# An antibody Fv against the nitrite reductase small subunit NirD

A tryptophan on a β-strand marks this site on NirD, the small subunit of nitrite reductase. Around it lie further tryptophans, histidines, a proline and a leucine. All structures and effects described here are computed, with each outcome resting on a model's score for the predicted interface rather than on measurement.

Target: MTVARVGDVAPGTGKAVVVGDREIALFNVDGTFYALDNTCPHQGGPLAEGWIEGTQVTCPWHAWTFKLTDGKMTLGDYASVEPFDVRVEDDQVQVSRNPRPA

Starting Fv: VH: EVQLVESGGGLVQPGGSLRLSCAASGFTSKNFAASWVRQAPGKGLEWVASIFSVGGHTDYADSVKGRFTISADTSKNTAYLQMNSLRAEDTAVYYCARLENPETGTYLWGQGTLVTVSS VL: DIQMTQSPSSLSASVGDRVTITCRASQDIIVFLAWYQQKPGKAPKLLIYSATSLQSGVPSRFSGSGSGTDFTLTISSLQPEDFATYYCQQLYDAPYTFGQGTKVEIK

Numbering is sequential along each chain. Fv residues are marked VH or VL, and all others belong to NirD. Each candidate is compared with the reference, the best design so far.

## 1. VH 52 and VL 92

The first candidate changes VH phenylalanine 52 to asparagine and VL tyrosine 92 to arginine. The phenylalanine rests on Pro60, while the tyrosine contacts His42 and Trp64 and makes a backbone hydrogen bond to His42.

Predicted binding is reduced, and the model cannot place the Fv reliably. Losing aromatic packing is a plausible cause, though either replacement could be responsible.

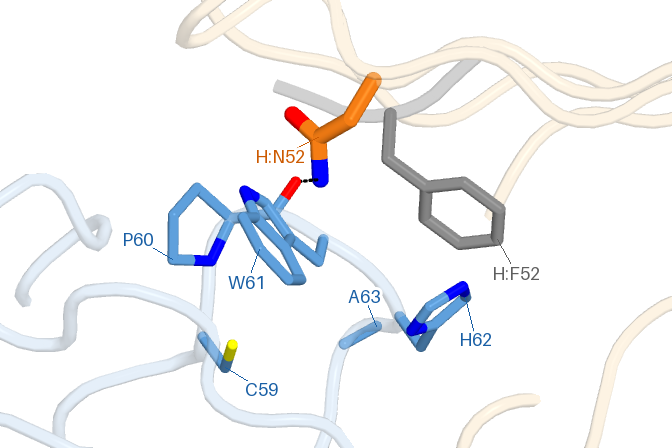
VH phenylalanine 52 to asparagine near Pro60, Trp61 and His62, with the old side chain gray, the new one orange and NirD residues blue. Only one of the repeated predictions is pictured each time, with dashes for its possible hydrogen bonds; the text goes by what most predictions agree on, which may be fewer bonds.

## 2. VH 52 and VL 32

Here the replacements are VH phenylalanine 52 to leucine, at the Pro60 contact, and VL phenylalanine 32 to glutamine, where the ring meets Trp64, Met73 and Leu75.

The candidate underperforms in silico, with an uncertain binding mode. A polar amide seems ill suited to that greasy patch, but the leucine may also contribute.

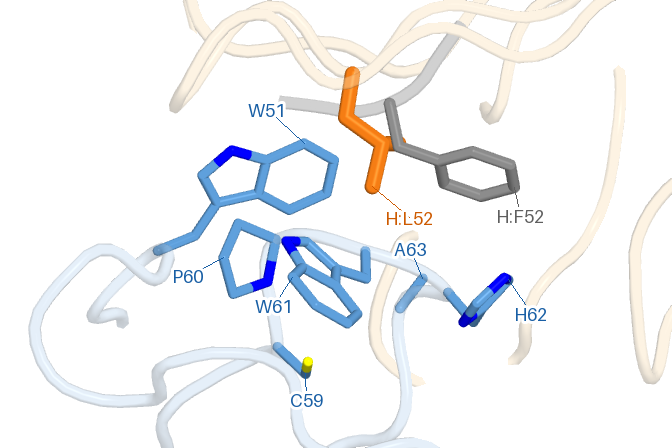
VH phenylalanine 52 to leucine near Trp51 and Pro60.

## 3. VH 52 and VH 57

CDR-H2 takes two replacements, VH phenylalanine 52 to valine and VH histidine 57 to tyrosine. The old residues touch Pro60 and Trp61, respectively.

The pair is predicted to bind better and becomes the reference. VH Val52 contacts Trp51 as well as Pro60, and VH Tyr57 spans Trp61 and His62. VH Val54 gains Gly50, Trp51 and Pro60, while VH Pro102 loosens from Trp51 and Thr58. The smaller valine may let the loop settle closer as the tyrosine offers a broader aromatic face.

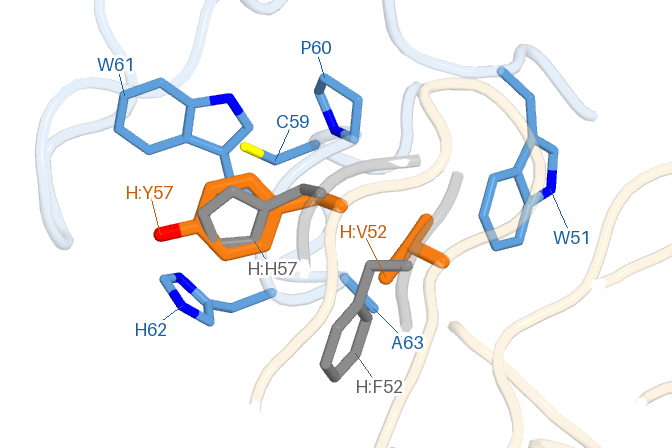
VH phenylalanine 52 to valine and VH histidine 57 to tyrosine beside Trp51, Pro60, Trp61 and His62.

## 4. VH 57

Changing VH tyrosine 57 to arginine replaces the ring lying against Trp61 and His62.

The result is inferior by the score, and no dependable pose emerges. Arginine can stack on aromatic residues, but a flexible, charged side chain apparently does not substitute for the ring here.

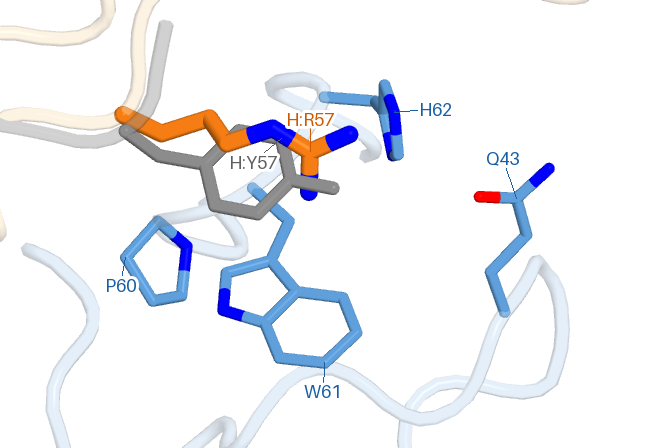
VH tyrosine 57 to arginine near Trp61 and His62.

## 5. VH 32

This candidate changes VH phenylalanine 32 to glutamine, at a CDR-H1 position that only grazes Trp51.

Predicted binding is sharply reduced, and the docking becomes uncertain. So slight a contact does not explain the loss; the ring may instead support the loop's shape.

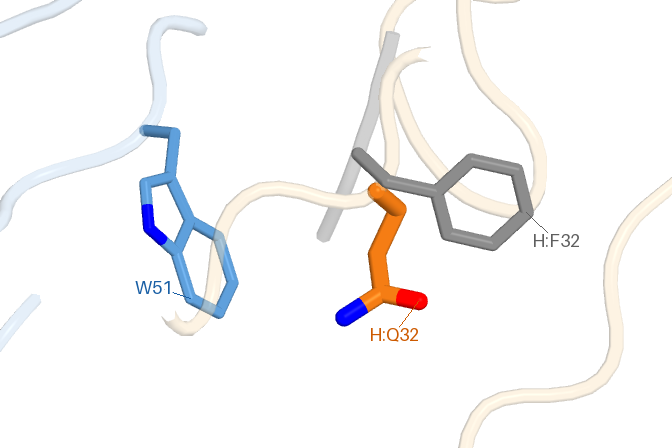
VH phenylalanine 32 to glutamine near Trp51.

## 6. VL 31

In CDR-L1 the replacement is VL valine 31 to proline. The valine sits against Leu75 and Tyr78.

The candidate is superior by the score and is carried forward. Proline keeps the Tyr78 contact but gives up Leu75, so added packing is not the explanation. Its ring may stiffen the loop in a useful conformation.

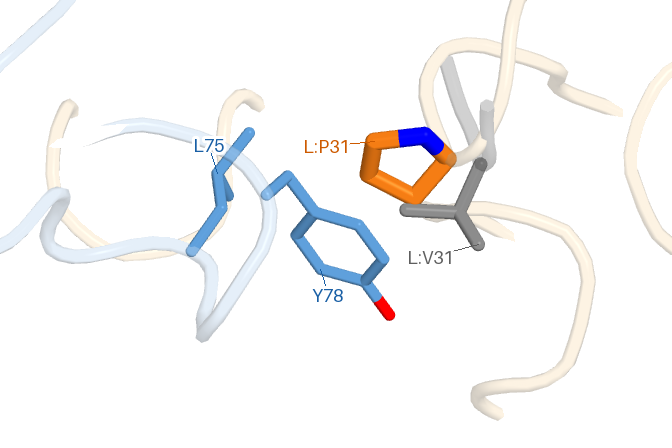
VL valine 31 to proline beside Leu75 and Tyr78.

## 7. VH 57 and VL 93

The replacements are VH tyrosine 57 to glutamate and VL aspartate 93 to leucine. The tyrosine covers Trp61 and His62, and the aspartate hydrogen-bonds to Gln43.

This design is predicted to bind much worse and has no reliable placement. It puts a charge against an aromatic surface and removes a hydrogen-bonding group, and either could be costly.

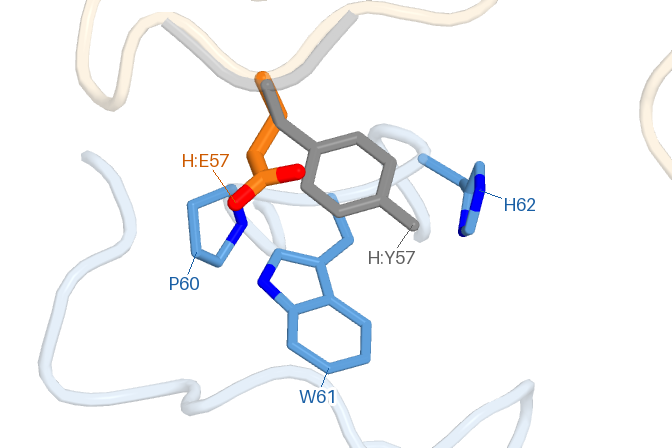
VH tyrosine 57 to glutamate near Pro60, Trp61 and His62, with the variant laid onto the earlier design's pose.

## 8. VH 105

Changing VH glycine 105 to glutamine adds a side chain where CDR-H3 merely brushes Leu75.

Predicted binding is improved, making this the reference. The glutamine hydrogen-bonds to the backbone of Ala63 and leans on Leu75. Its length probably lets the amide reach a partner that glycine cannot.

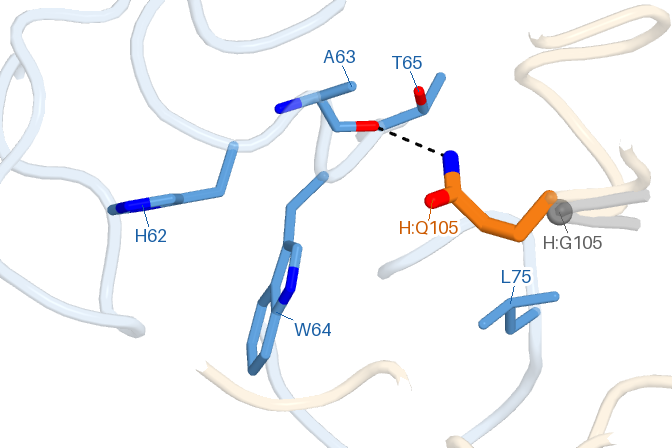
VH glycine 105 to glutamine near Ala63, Trp64 and Leu75.

## 9. VL 94

The replacement VL alanine 94 to threonine falls at a CDR-L3 position with no consistent NirD contact.

Predicted binding is essentially unchanged, and the reference stays. Threonine just reaches His62, probably too lightly to matter.

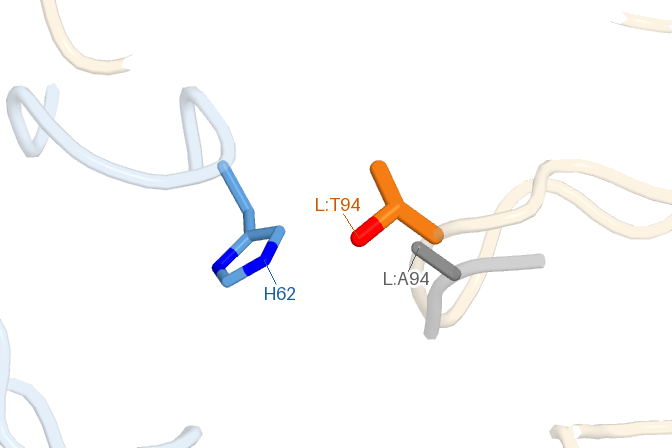
VL alanine 94 to threonine near His62.

## 10. VH 34 and VH 104

This candidate combines VH alanine 34 to methionine with VH threonine 104 to isoleucine. The alanine has no stable contact with NirD, and the threonine skims Leu75.

The pair scores about level with the reference and is not kept. Methionine finds no partner and isoleucine still only skims Leu75, so the added hydrophobic surface appears to go unused.

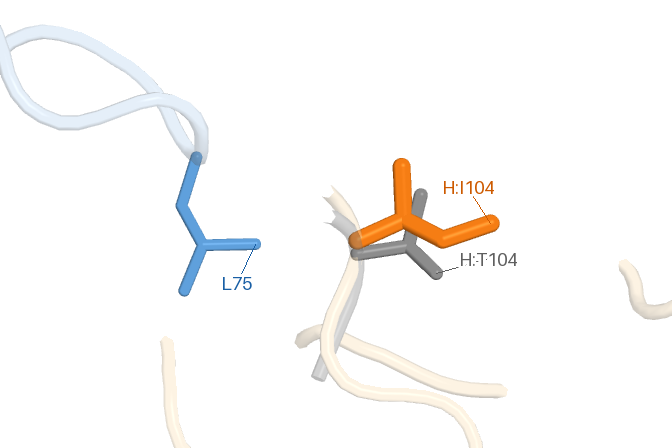
VH threonine 104 to isoleucine near Leu75.

## 11. VH 52

Changing VH valine 52 to phenylalanine restores the starting residue. In the current reference, the valine touches Trp51, Pro60 and His62.

The reversion underperforms in silico. The ring contacts Trp61, His62 and Ala63 instead, while VH Val54 loses Gly50 and VH Gln105 loses Leu75. Its bulk seems to disturb the fit, suggesting that valine contributes in its own right.

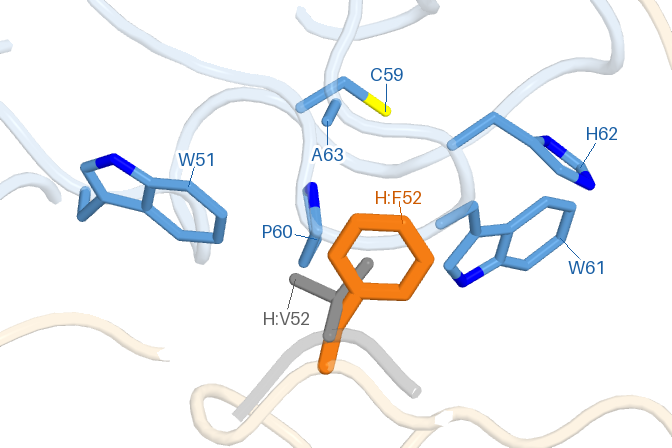
VH valine 52 to phenylalanine among Trp51, Pro60, Trp61, His62 and Ala63.

## 12. VH 31

The replacement VH asparagine 31 to methionine alters a residue lying against Trp51.

The candidate is far inferior by the score. Methionine makes no lasting contact, and VH Lys30 and VH Phe32 meet Trp51 instead. VH Ser29 loses a hydrogen bond to Glu53, and VH Val52 trades Trp51 for Trp61. The longer side chain apparently cannot use asparagine's place, so the contacts around it rearrange.

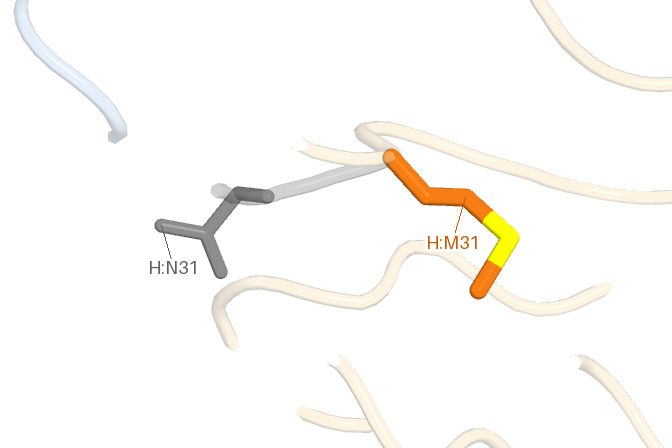
VH asparagine 31 to methionine, with the old binder laid onto the new pose and no NirD residue close enough to draw.

## 13. VH 32 and VL 93

Both replacements add size: VH phenylalanine 32 to tryptophan and VL aspartate 93 to glutamate. The phenylalanine grazes Trp51, and the aspartate hydrogen-bonds to Gln43.

Predicted binding is greatly reduced. The tryptophan still only grazes Trp51, and the glutamate brushes His42 and Gln43 without the hydrogen bond. VH Val54 loses Gly50 and Pro60, and VH Glu103 exchanges a backbone hydrogen bond to Thr74 for a bond to Gln56. Either larger residue may upset the fit.

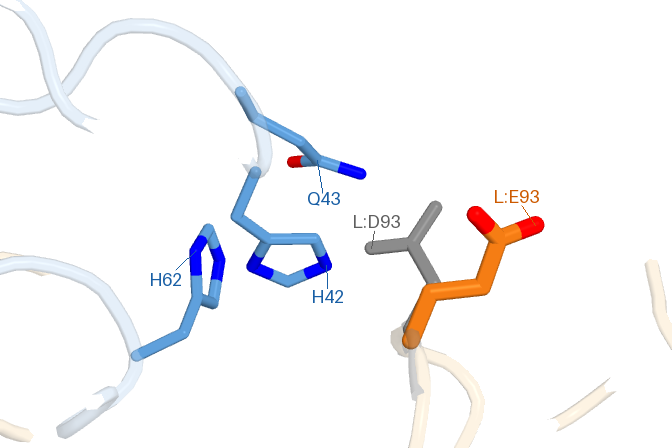
VL aspartate 93 to glutamate near His42, Gln43 and His62.

## 14. VH 52 and VH 102

The candidate pairs VH valine 52 to isoleucine with VH proline 102 to glycine. The valine contacts Trp51, Pro60 and His62, while the proline lightly touches a stretch including Trp51, Thr58 and Thr65.

It is predicted to bind far worse. Isoleucine retains Trp51 and Pro60 but not His62, and glycine keeps only a faint touch on Thr58. A floppier CDR-H3 is a plausible cause, although the isoleucine cannot be excluded.

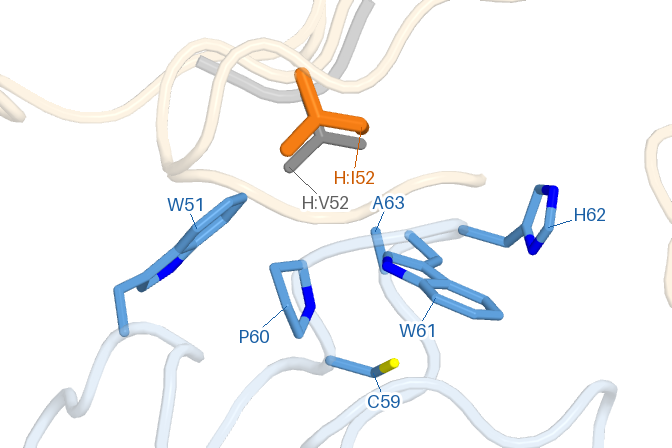
VH valine 52 to isoleucine near Trp51, Pro60 and His62.

## 15. VH 104, VL 32 and VL 94

The replacements are VH threonine 104 to isoleucine, VL phenylalanine 32 to leucine and VL alanine 94 to threonine. The old threonine skims Leu75, the phenylalanine contacts Trp64, Met73 and Leu75, and the alanine has no steady partner.

The combination outperforms the reference in silico and is kept. VL Leu32 holds Trp64 and Leu75, while VL Ile30 picks up Met73 and Trp64. VL Asp93 gains His42, and VH Gln105 loses Leu75. VH Ile104 and VL Thr94 remain marginal contacts. The smaller leucine may let CDR-L1 repack, but it is never tested alone, so the gain belongs to the combination.

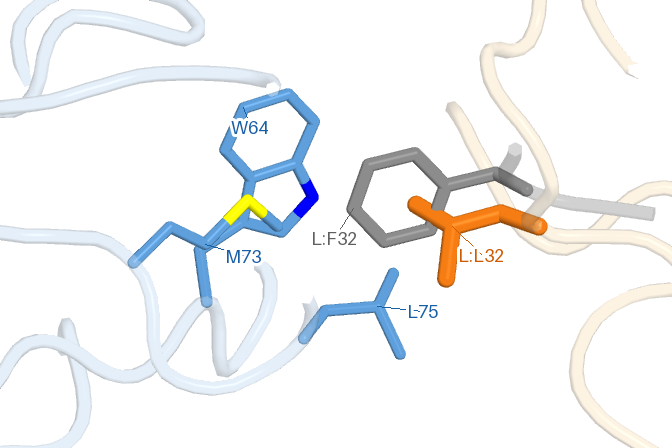
VL phenylalanine 32 to leucine beside Trp64, Met73 and Leu75.

## The resulting design

Candidate 15 is the best overall, with a confidently modelled interface and much better predicted binding than the start. It carries VH Val52, Tyr57, Ile104 and Gln105, and VL Pro31, Leu32 and Thr94.

Final Fv: VH: EVQLVESGGGLVQPGGSLRLSCAASGFTSKNFAASWVRQAPGKGLEWVASIVSVGGYTDYADSVKGRFTISADTSKNTAYLQMNSLRAEDTAVYYCARLENPEIQTYLWGQGTLVTVSS VL: DIQMTQSPSSLSASVGDRVTITCRASQDIIPLLAWYQQKPGKAPKLLIYSATSLQSGVPSRFSGSGSGTDFTLTISSLQPEDFATYYCQQLYDTPYTFGQGTKVEIK

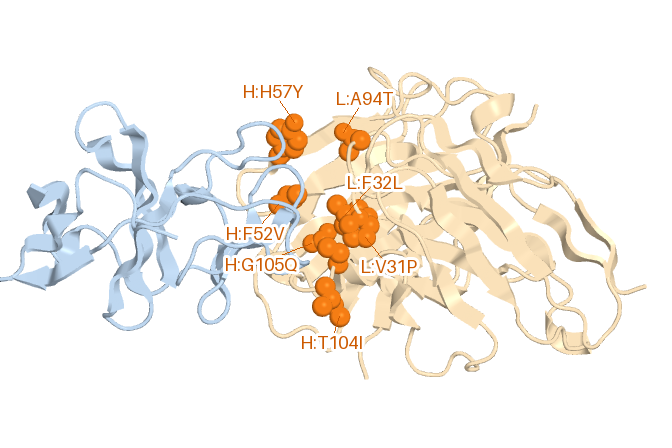
The whole final complex, with NirD pale blue, the Fv pale orange and side chains that differ from the start as orange spheres.

## What NirD wants from a binder

The predictions favor compact residues around Trp51 and Pro60, namely VH Asn31, Val52 and Val54, and an aromatic ring at VH 57 against Trp61 and His62. The patch of Trp64, Met73, Leu75 and Tyr78 suits the nonpolar VL Ile30, Pro31 and Leu32, with VL Tyr92 bridging His42 and Trp64.

The modelled hydrogen bonds call for polar groups of the right reach: VH Gln105 to the Ala63 backbone, VL Asp93 to Gln43 and His62, and VH Ser29 to Glu53.

The predictions disfavor charge at VH 57, phenylalanine at VH 52, methionine at VH 31 and glutamine at VH 32. Replacing VL Tyr92, VL Asp93 or VH Pro102 also looks risky, though each is changed only alongside another residue. Light contact alone does not make a position safe to alter.